# Antibody variants against a DUF3870 domain-containing protein

The target was a DUF3870 domain-containing protein from Clostridiaceae.

Target sequence: MKRNKIFVSGYAKLPGGITATEVYTEIAMTAVLDRVTGKIYEIECTLVTNTAREYIKKLLAGRNIKDIDDMVKDIADNYFGIAKKAIIASLTNCYERYILITKSGNEDK

Starting antibody Fv: VH: QVQLVQSGAEVKKPGASVKVSCKASGYTFTDYAMHWVRQAPGQGLEWMGYIDPEDGETKYAQNFQDRVTMTRDTSISTAYMELSRLRSDDTAVYYCARTKYMYQLLGGLLYWGQGTTVTVSS VL: DIVMSQSPSSLSASVGDRVTITCKSSQSIYDSLKGLNFLAWYQQKPGKSPKLLIYWWAILASGVPDRFSGSGSGTDFTLTISSLQPEDFATYYCQQWLDLTTFGQGTKLEIK

Backbone model:
């Protein structure tokens, strides 16, 4: 039974296309969190390459979504791909959804 | 600890220009947008525009578009707002304010400067 | 431009009262991708800079007492103070940032 484990997703648009054709794409940051503590059990981002996905996973898994500022700073300081700002925005959206879920009482059972 | 410290009060005549500075500390200046908001005596908050300190890109409210210039100096973590062709109804307190989240150009304004009073009188 | 209209313009209340202030946007400020409304609330006391209270229409800023809450959706938003305290007498502003940004005209909360 996963009573305290919840799934959250956050989204952001990538600026400009990665190809020669200007295309807007969305990235998703998906996480399994502890509802009460905010611990990140699993986290994944829809980046194109496995190296990028694994880097973000290793940087964030086991941390706490409530420590959003520290996690954002670590990404800002160490991730130099074109998706950096979108990764940060999608993670921040996960945080925002977590706060709404846990403080609004919508999950009250 | 994040601080925004603004330049001192100004008294100007109609037709002049004013340039207000906002020195940031306690965070990476280029990571957060800087907004400017003014408040005339007894009136509400009026948004003027923002600057992205990373590249200097600006967006201005329509009614300030032809009179306002926002700039920054990243070497001293300072943002500037210059308002030209001043009128008496430009008398107000001018605030700089930083967005809450890194890399989001628009949003809630978490940190505010102390305000700079600009008085425009003949 | 998205116009933000607050009501009432002013109100008088006593310590301990439940207070509601409303804010209406001229068009929807909901983002279905993020699942959020582009709305903030601010408190401002005379001679002081505004203080962010509520972000994304319902999220309390750090250090803000939980007697403050935000609610609503789309075009209609409410700031609620569940039990008014002496330090809550101030002017309150809403802000949208879906299309550039605009503030409501303010609601002045006075002691009765």
């Amino acid at each position: 039974m996963k009573r305290n484990k919840i799934f959250v997703s956050g989204y952001a648009k990538l600026p400009g296309g990665i190809t020669a054709t200007e295309v807007y794409t969305e990235i998703a940051m998906t996480a399994v969190l502890d509802r009460v503590t905010g611990k990140i059990y699993e986290i994944e981002c829809t980046l194109v390459t496995n190296t990028a996905r694994e880097y973000i996973k290793k940087l964030l898994a086991g941390r706490n979504i409530k420590d959003i500022d520290d996690m954002v700073k670590d990404i800002a300081d160490n991730y130099f791909g074109i998706a950096k700002k979108a990764i940060i925005a999608s993670l921040t959206n996960c945080y925002e959804r977590y706060i709404l879920i846990t403080k609004s009482g919508n999950e009250d059972k | 600890q994040v601080q925004l410290v603004q330049s001192g009060a100004e008294v100007k005549k109609p037709g002049a220009s004013v340039k207000v500075s906002c020195k940031a500390s306690g965070y990476t200046f280029t990571d957060y947008a800087m907004h400017w908001v003014r408040q005339a005596p007894g009136q509400g908050l009026e948004w003027m525009g923002y600057i992205d300190p990373e590249d200097g890109e600006t967006k201005y409210a329509q009614n300030f578009q032809d009179r306002v210039t926002m700039t920054r100096d990243t070497s001293i973590s300072t943002a500037y707002m210059e308002l030209s062709r001043l009128r008496s109804d430009d008398t107000a307190v001018y605030y700089c304010a930083r967005t809450k989240y890194m890399y989001q150009l628009l949003g809630g304004l978490l940190y505010w400067g102390q305000g700079t009073t600009v008085t425009v009188s003949s | 431009d998205i116009v933000m209209s607050q009501s009432p313009s002013s109100l008088s209340a006593s310590v301990g009262d439940r207070v509601t202030i409303t804010c209406k946007s001229s068009q929807s400020i909901y983002d279905s991708l993020k699942g959020l409304n582009f709305l903030a609330w601010y408190q401002q006391k005379p001679g002081k800079s505004p203080k962010l209270l509520i972000y994304w229409w319902a999220i309390l800023a750090s250090g803000v007492p939980d007697r403050f809450s935000g609610s609503g959706s789309g075009t209609d938003f409410t700031l609620t103070i569940s039990s008014l305290q002496p330090e809550d007498f101030a002017t309150y502003y809403c802000q949208q940032w879906l299309d550039l940004t605009t503030f409501g005209q303010g609601t002045k909360l006075e002691i009765k």

Every structure and binding outcome described here was predicted by computation, and none was measured.

## The heavy-chain loops and the target's helices

The first design made the heavy-chain edit D31Y in CDR-H1 (numbering is sequential along each chain). Asp31 had no steady contact with the target. D31Y was predicted to improve binding greatly, and this design became the template, the best so far and the basis for further edits. Tyr31 lay against target Ala76 and hydrogen-bonded to Asp77, while heavy-chain Met102 gained contacts with target Lys73 and Ile88. Tyrosine probably suited the spot because it offers a ring for packing and a hydrogen-bond donor, whereas aspartate brings a negative charge toward an acidic neighbour.

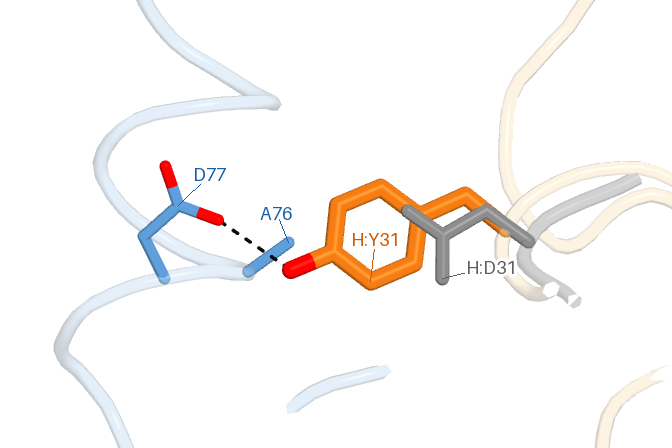
Heavy-chain D31Y beside target Ala76 and Asp77, with the old side chain in gray, the new one in orange and target residues in blue. The close-ups each come from a single predicted structure, whose polar contacts are dashed; the text counts only contacts that most of the models share.

Heavy-chain Y103L replaced a CDR-H3 tyrosine that rested against target Lys84, Lys85 and Ile88. With this edit, predicted affinity fell, and the template was kept. Leu103 touched the same residues, but heavy-chain Glu54 lost its salt bridge to target Lys85, and heavy-chain Met102 lost contact with target Ala76 and Ile88. The broad ring may have helped to position its neighbours.

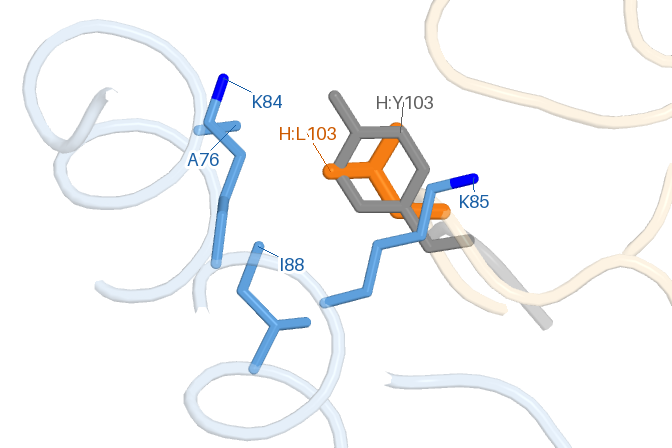
Heavy-chain Y103L with target Ala76, Lys84, Lys85 and Ile88.

Heavy-chain Y101N changed another CDR-H3 tyrosine, which lay against target Thr92 and Glu96. The predicted direction for binding was upward, and this design became the template. Asn101 kept the Thr92 contact and formed a hydrogen bond to Glu96. A small amide was probably a better partner for that carboxylate than a bulky ring.

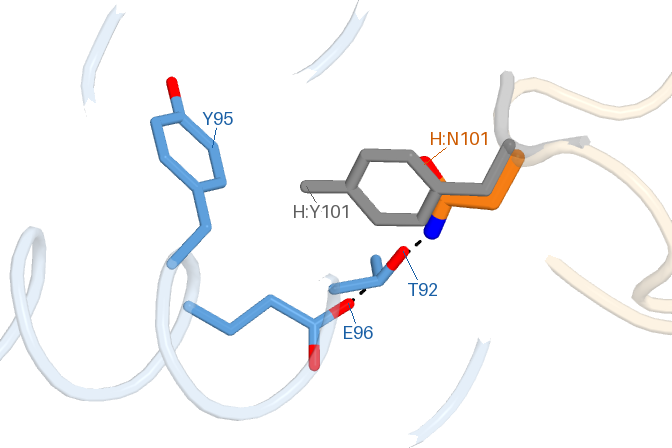
Heavy-chain Y101N with target Thr92, Tyr95 and Glu96.

Further along CDR-H3, heavy-chain G108P replaced a glycine that had no stable hold on the target. The edit made no appreciable difference to predicted binding and was not kept. Proline did not engage the target either. A salt bridge appeared between light-chain Asp66 and target Lys109, without evident benefit.

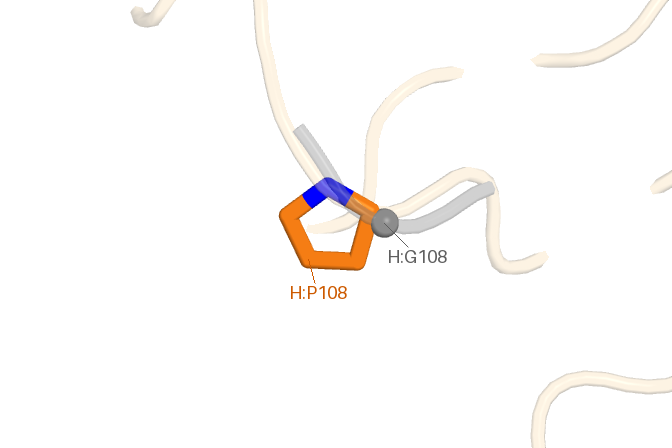
Heavy-chain G108P, with no target residue near enough to draw.

In CDR-H2, heavy-chain E54K reversed the charge of the glutamate paired with target Lys85. With this edit, modelled affinity fell, so Glu54 stayed. The salt bridge was gone, and Lys54 sat near target Lys84. Elsewhere, heavy-chain Tyr103 reached target Ala76 and light-chain Ile59 left target Ile99. Repulsion from the target's lysines was the likeliest cause of the decline.

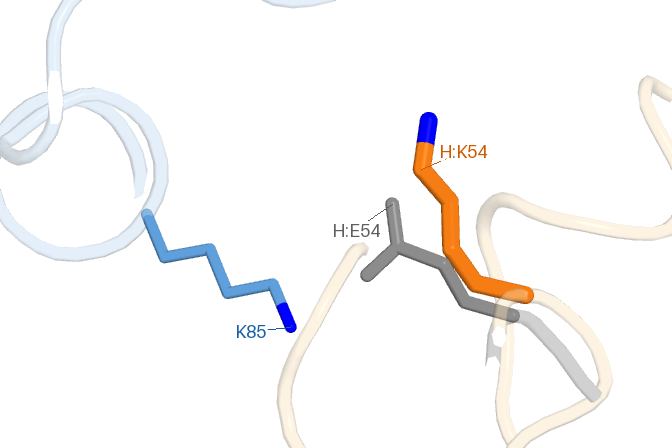
Heavy-chain E54K with target Lys85.

Heavy-chain M102T shortened a CDR-H3 side chain that spanned target Val72, Lys73, Ala76 and Ile88. Computed binding moved downward, and the edit was dropped. Thr102 reached only Val72 and Ile88, and heavy-chain Asn101 lost its hydrogen bond to target Glu96. Long, flexible methionine probably filled this largely nonpolar patch better than short, branched threonine.

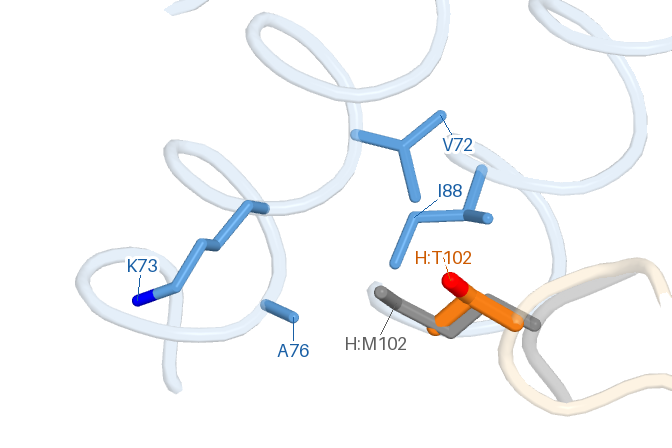
Heavy-chain M102T with target Val72, Lys73, Ala76 and Ile88.

## In and around light-chain CDR-L1 and CDR-L2

Light-chain F38A removed a CDR-L1 ring that made no steady contact with the target. F38A was predicted to improve binding and was carried into the template. Ala38 made no contact either, but the interface shifted. Target Glu107 gained a salt bridge from heavy-chain Lys100, along with a hydrogen bond and packing from light-chain Tyr55. Meanwhile, light-chain Leu33 and Lys34 lost hydrogen bonds to target Arg97 and Tyr11 respectively, and light-chain Ile59 lost touch with target Ile99. The effect was presumably indirect, with the smaller residue letting nearby loops settle differently, and no single new contact could be credited.

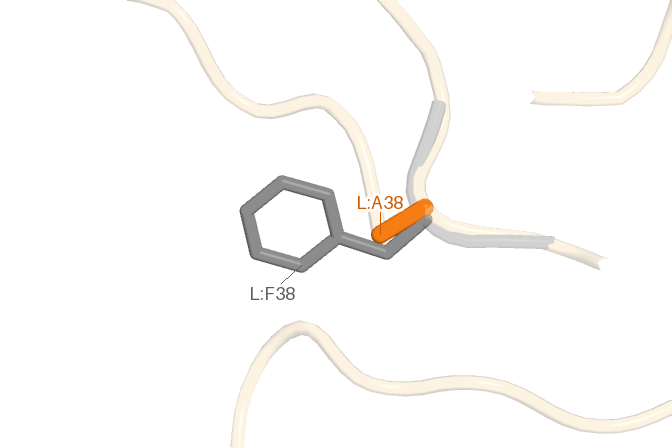
Light-chain F38A, with no target residue near enough to draw.

Light-chain Y55V replaced the framework tyrosine that now lay against target Glu107 and hydrogen-bonded to it. With Y55V, predicted affinity stayed about where it was, and the template was unchanged. Valine had no steady target contact, suggesting that the tyrosine's interactions contributed little.

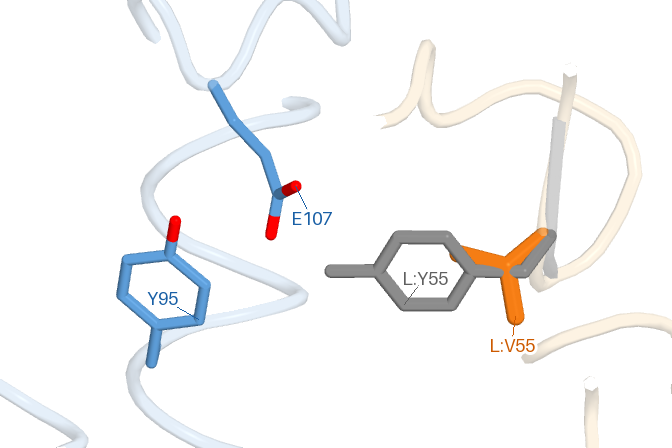
Light-chain Y55V with target Tyr95 and Glu107.

Light-chain K34I altered a CDR-L1 lysine that touched target Asn93 and used its backbone to hydrogen-bond to Asn93 and Arg97. Computed binding showed no clear movement, and the edit was set aside. Isoleucine kept all these contacts, and light-chain Leu36 gained one with target Leu100. The swap was probably tolerated because these hydrogen bonds did not involve the side chain.

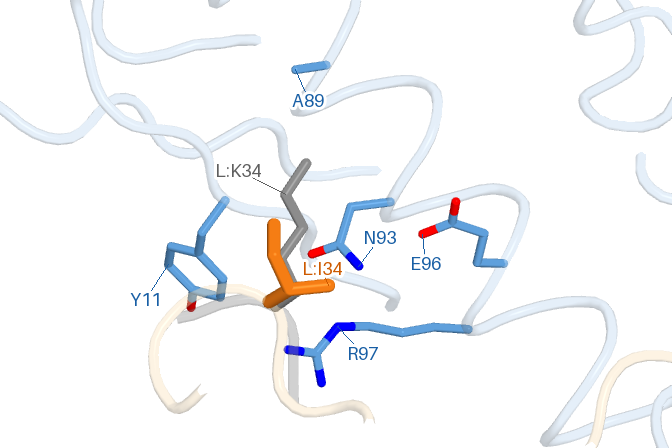
Light-chain K34I with target Tyr11, Ala89, Asn93, Glu96 and Arg97.

Next door, light-chain G35Y put a large ring in place of a glycine that only grazed target Arg97. The edit made no real difference to expected binding and was not adopted. Tyr35 leaned on target Tyr11, but the backbone of light-chain Lys34 lost its hydrogen bond to Arg97. The gain and loss may have cancelled, or both may have been minor.

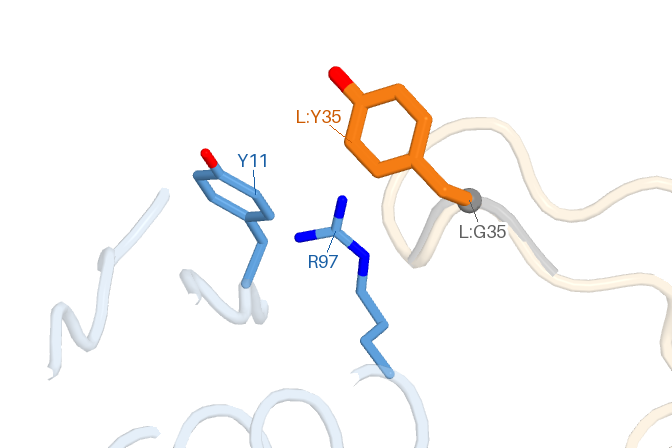
Light-chain G35Y with target Tyr11 and Arg97.

Light-chain Y55F removed just the hydroxyl from the tyrosine that engaged target Glu107. With this edit, modelled affinity held about level, and Tyr55 was retained. Phenylalanine preserved the packing without the hydrogen bond. As with valine, that bond appeared dispensable.

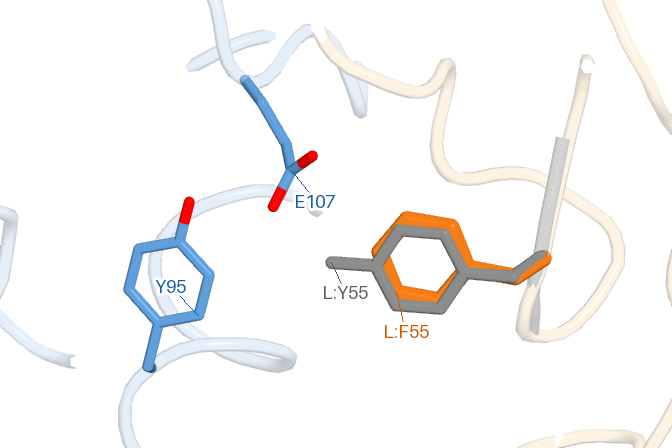
Light-chain Y55F with target Tyr95 and Glu107.

Light-chain K34Q put a neutral, polar residue in place of the lysine beside target Asn93 and Arg97. The predicted direction for binding was neither up nor down, so the template stood. Gln34 kept the packing and backbone hydrogen bond with Asn93 but lost the bond to Arg97. Neither that bond nor the positive charge seemed essential.

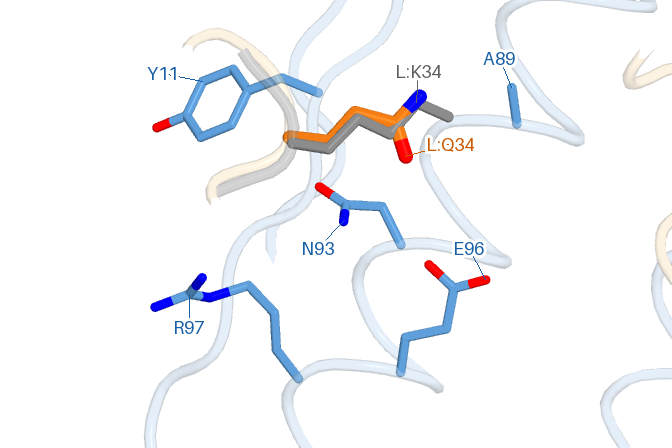
Light-chain K34Q with target Tyr11, Ala89, Asn93, Glu96 and Arg97.

In CDR-L2, light-chain W57Y shrank an aromatic residue that rested on target Leu100. W57Y was predicted to make little difference to binding and was not kept. Tyr57 had no steady target contact, while light-chain Lys34 gained hydrogen bonds to the backbone of target Tyr11 and Ala89. These may have compensated, or the tryptophan's contact may have mattered little.

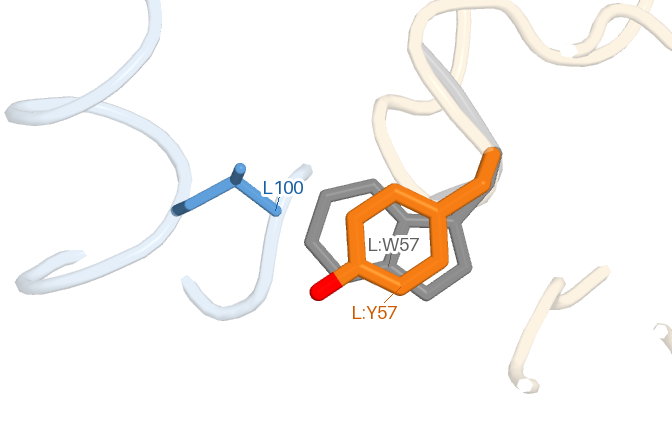
Light-chain W57Y with target Leu100.

## Heavy-chain CDR-H2 and target Lys85

Heavy-chain E54Q neutralized the glutamate that formed a salt bridge with target Lys85. With E54Q, computed affinity remained much the same, and the template was kept. Gln54 hydrogen-bonded to Lys85 instead. A neutral partner apparently sufficed, which suggested that E54K had suffered more from adding a positive charge than from removing a negative one.

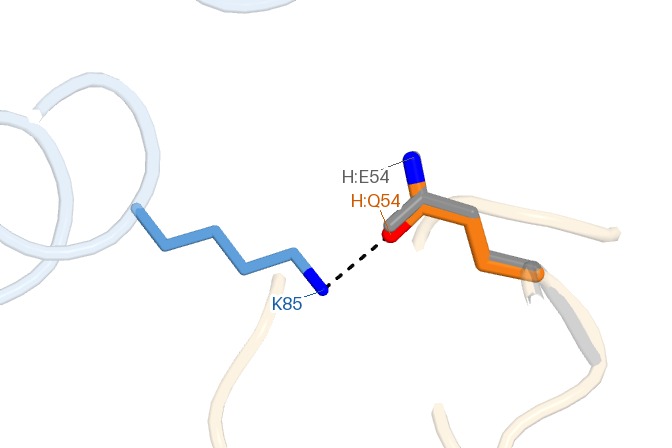
Heavy-chain E54Q with target Lys85.

Heavy-chain E54D kept the charge facing target Lys85 but shortened the side chain. Predicted binding had no clear direction of change, and Glu54 again stayed. Aspartate still formed the salt bridge, probably because the flexible lysine could accommodate a shorter partner.

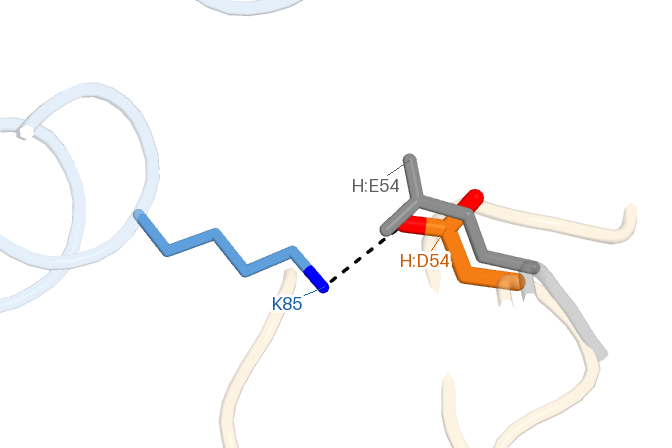
Heavy-chain E54D with target Lys85.

## Light-chain CDR-L2 and the target's C-terminal region

Light-chain I59M replaced a branched side chain that sat against target Glu96, Leu100 and Glu107. The edit was predicted to impair binding and was dropped. Met59 touched Glu96, Ile99 and Leu100, but no longer Glu107. Light-chain Leu60 lost its backbone hydrogen bond with target Gly105 and its contact with Asn106, and the backbone of light-chain Ser62 let go of Glu107. Isoleucine's compact shape may have allowed the target's C-terminal loop to lie along CDR-L2.

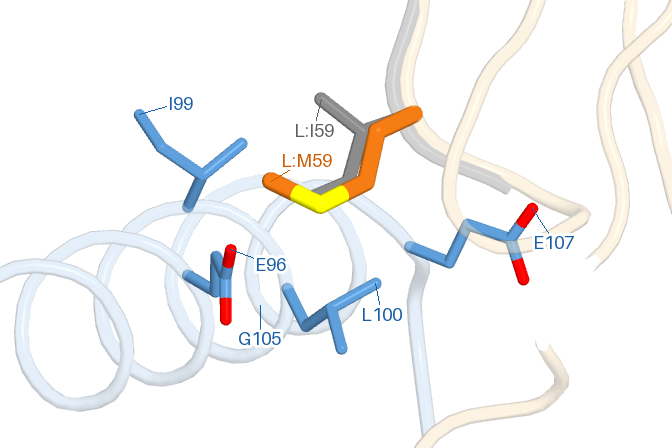
Light-chain I59M with target Glu96, Ile99, Leu100, Gly105 and Glu107.

Light-chain S62R changed a serine that hydrogen-bonded to target Asp108 and, through its backbone, to Glu107. With S62R, predicted affinity stayed about where it was, and the edit was not adopted. Arg62 kept the backbone bond, lay against Glu107, formed salt bridges with target Asp69 and Glu107, and hydrogen-bonded to target Tyr95, while the Asp108 bond was lost. The cost of immobilizing arginine and stripping away its water may have offset the added contacts.

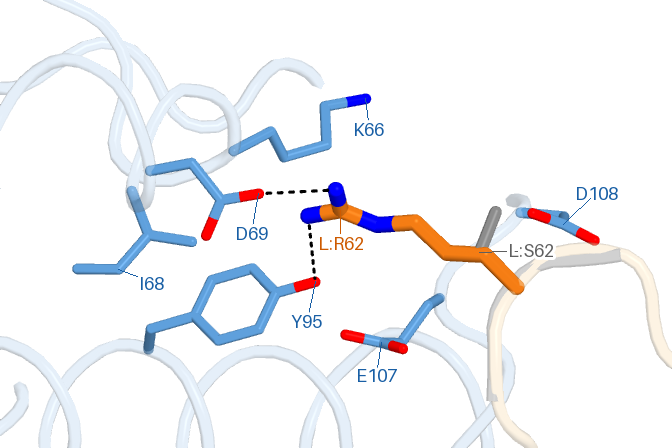
Light-chain S62R with target Lys66, Ile68, Asp69, Tyr95, Glu107 and Asp108.

## The whole interface

The best design of the series combined heavy-chain D31Y/Y101N with light-chain F38A. It ranked far above the start in predicted binding, and its interface was modelled with confidence.

Final sequence: VH: QVQLVQSGAEVKKPGASVKVSCKASGYTFTYYAMHWVRQAPGQGLEWMGYIDPEDGETKYAQNFQDRVTMTRDTSISTAYMELSRLRSDDTAVYYCARTKNMYQLLGGLLYWGQGTTVTVSS VL: DIVMSQSPSSLSASVGDRVTITCKSSQSIYDSLKGLNALAWYQQKPGKSPKLLIYWWAILASGVPDRFSGSGSGTDFTLTISSLQPEDFATYYCQQWLDLTTFGQGTKLEIK

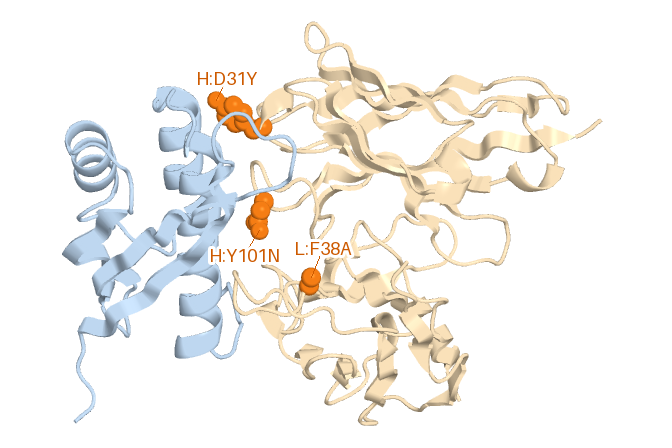
The whole final complex, with the target in pale blue, the binder in pale orange and side chains that differ from the start as orange spheres.

Against the target's helices, the predictions favored a specific set of heavy-chain side chains: tyrosine at 31 for target Ala76 and Asp77, a small amide at 101 for Thr92 and Glu96, a long nonpolar chain at 102 for the patch around Val72 and Ile88, and an aromatic ring at 103 over Lys84, Lys85 and Ile88. Heavy-chain position 54 could be acidic or a neutral amide opposite target Lys85.

In the light chain, they favored alanine over phenylalanine at 38, away from direct contact, and isoleucine at 59 beside the target's C-terminal loop. Light-chain positions 34, 35, 55, 57 and 62 tolerated the edits tried without clear gain, even where contacts were added. The changes to avoid, by these predictions, were a positive charge at heavy-chain 54, smaller residues such as threonine at heavy-chain 102 or leucine at 103, and methionine at light-chain 59.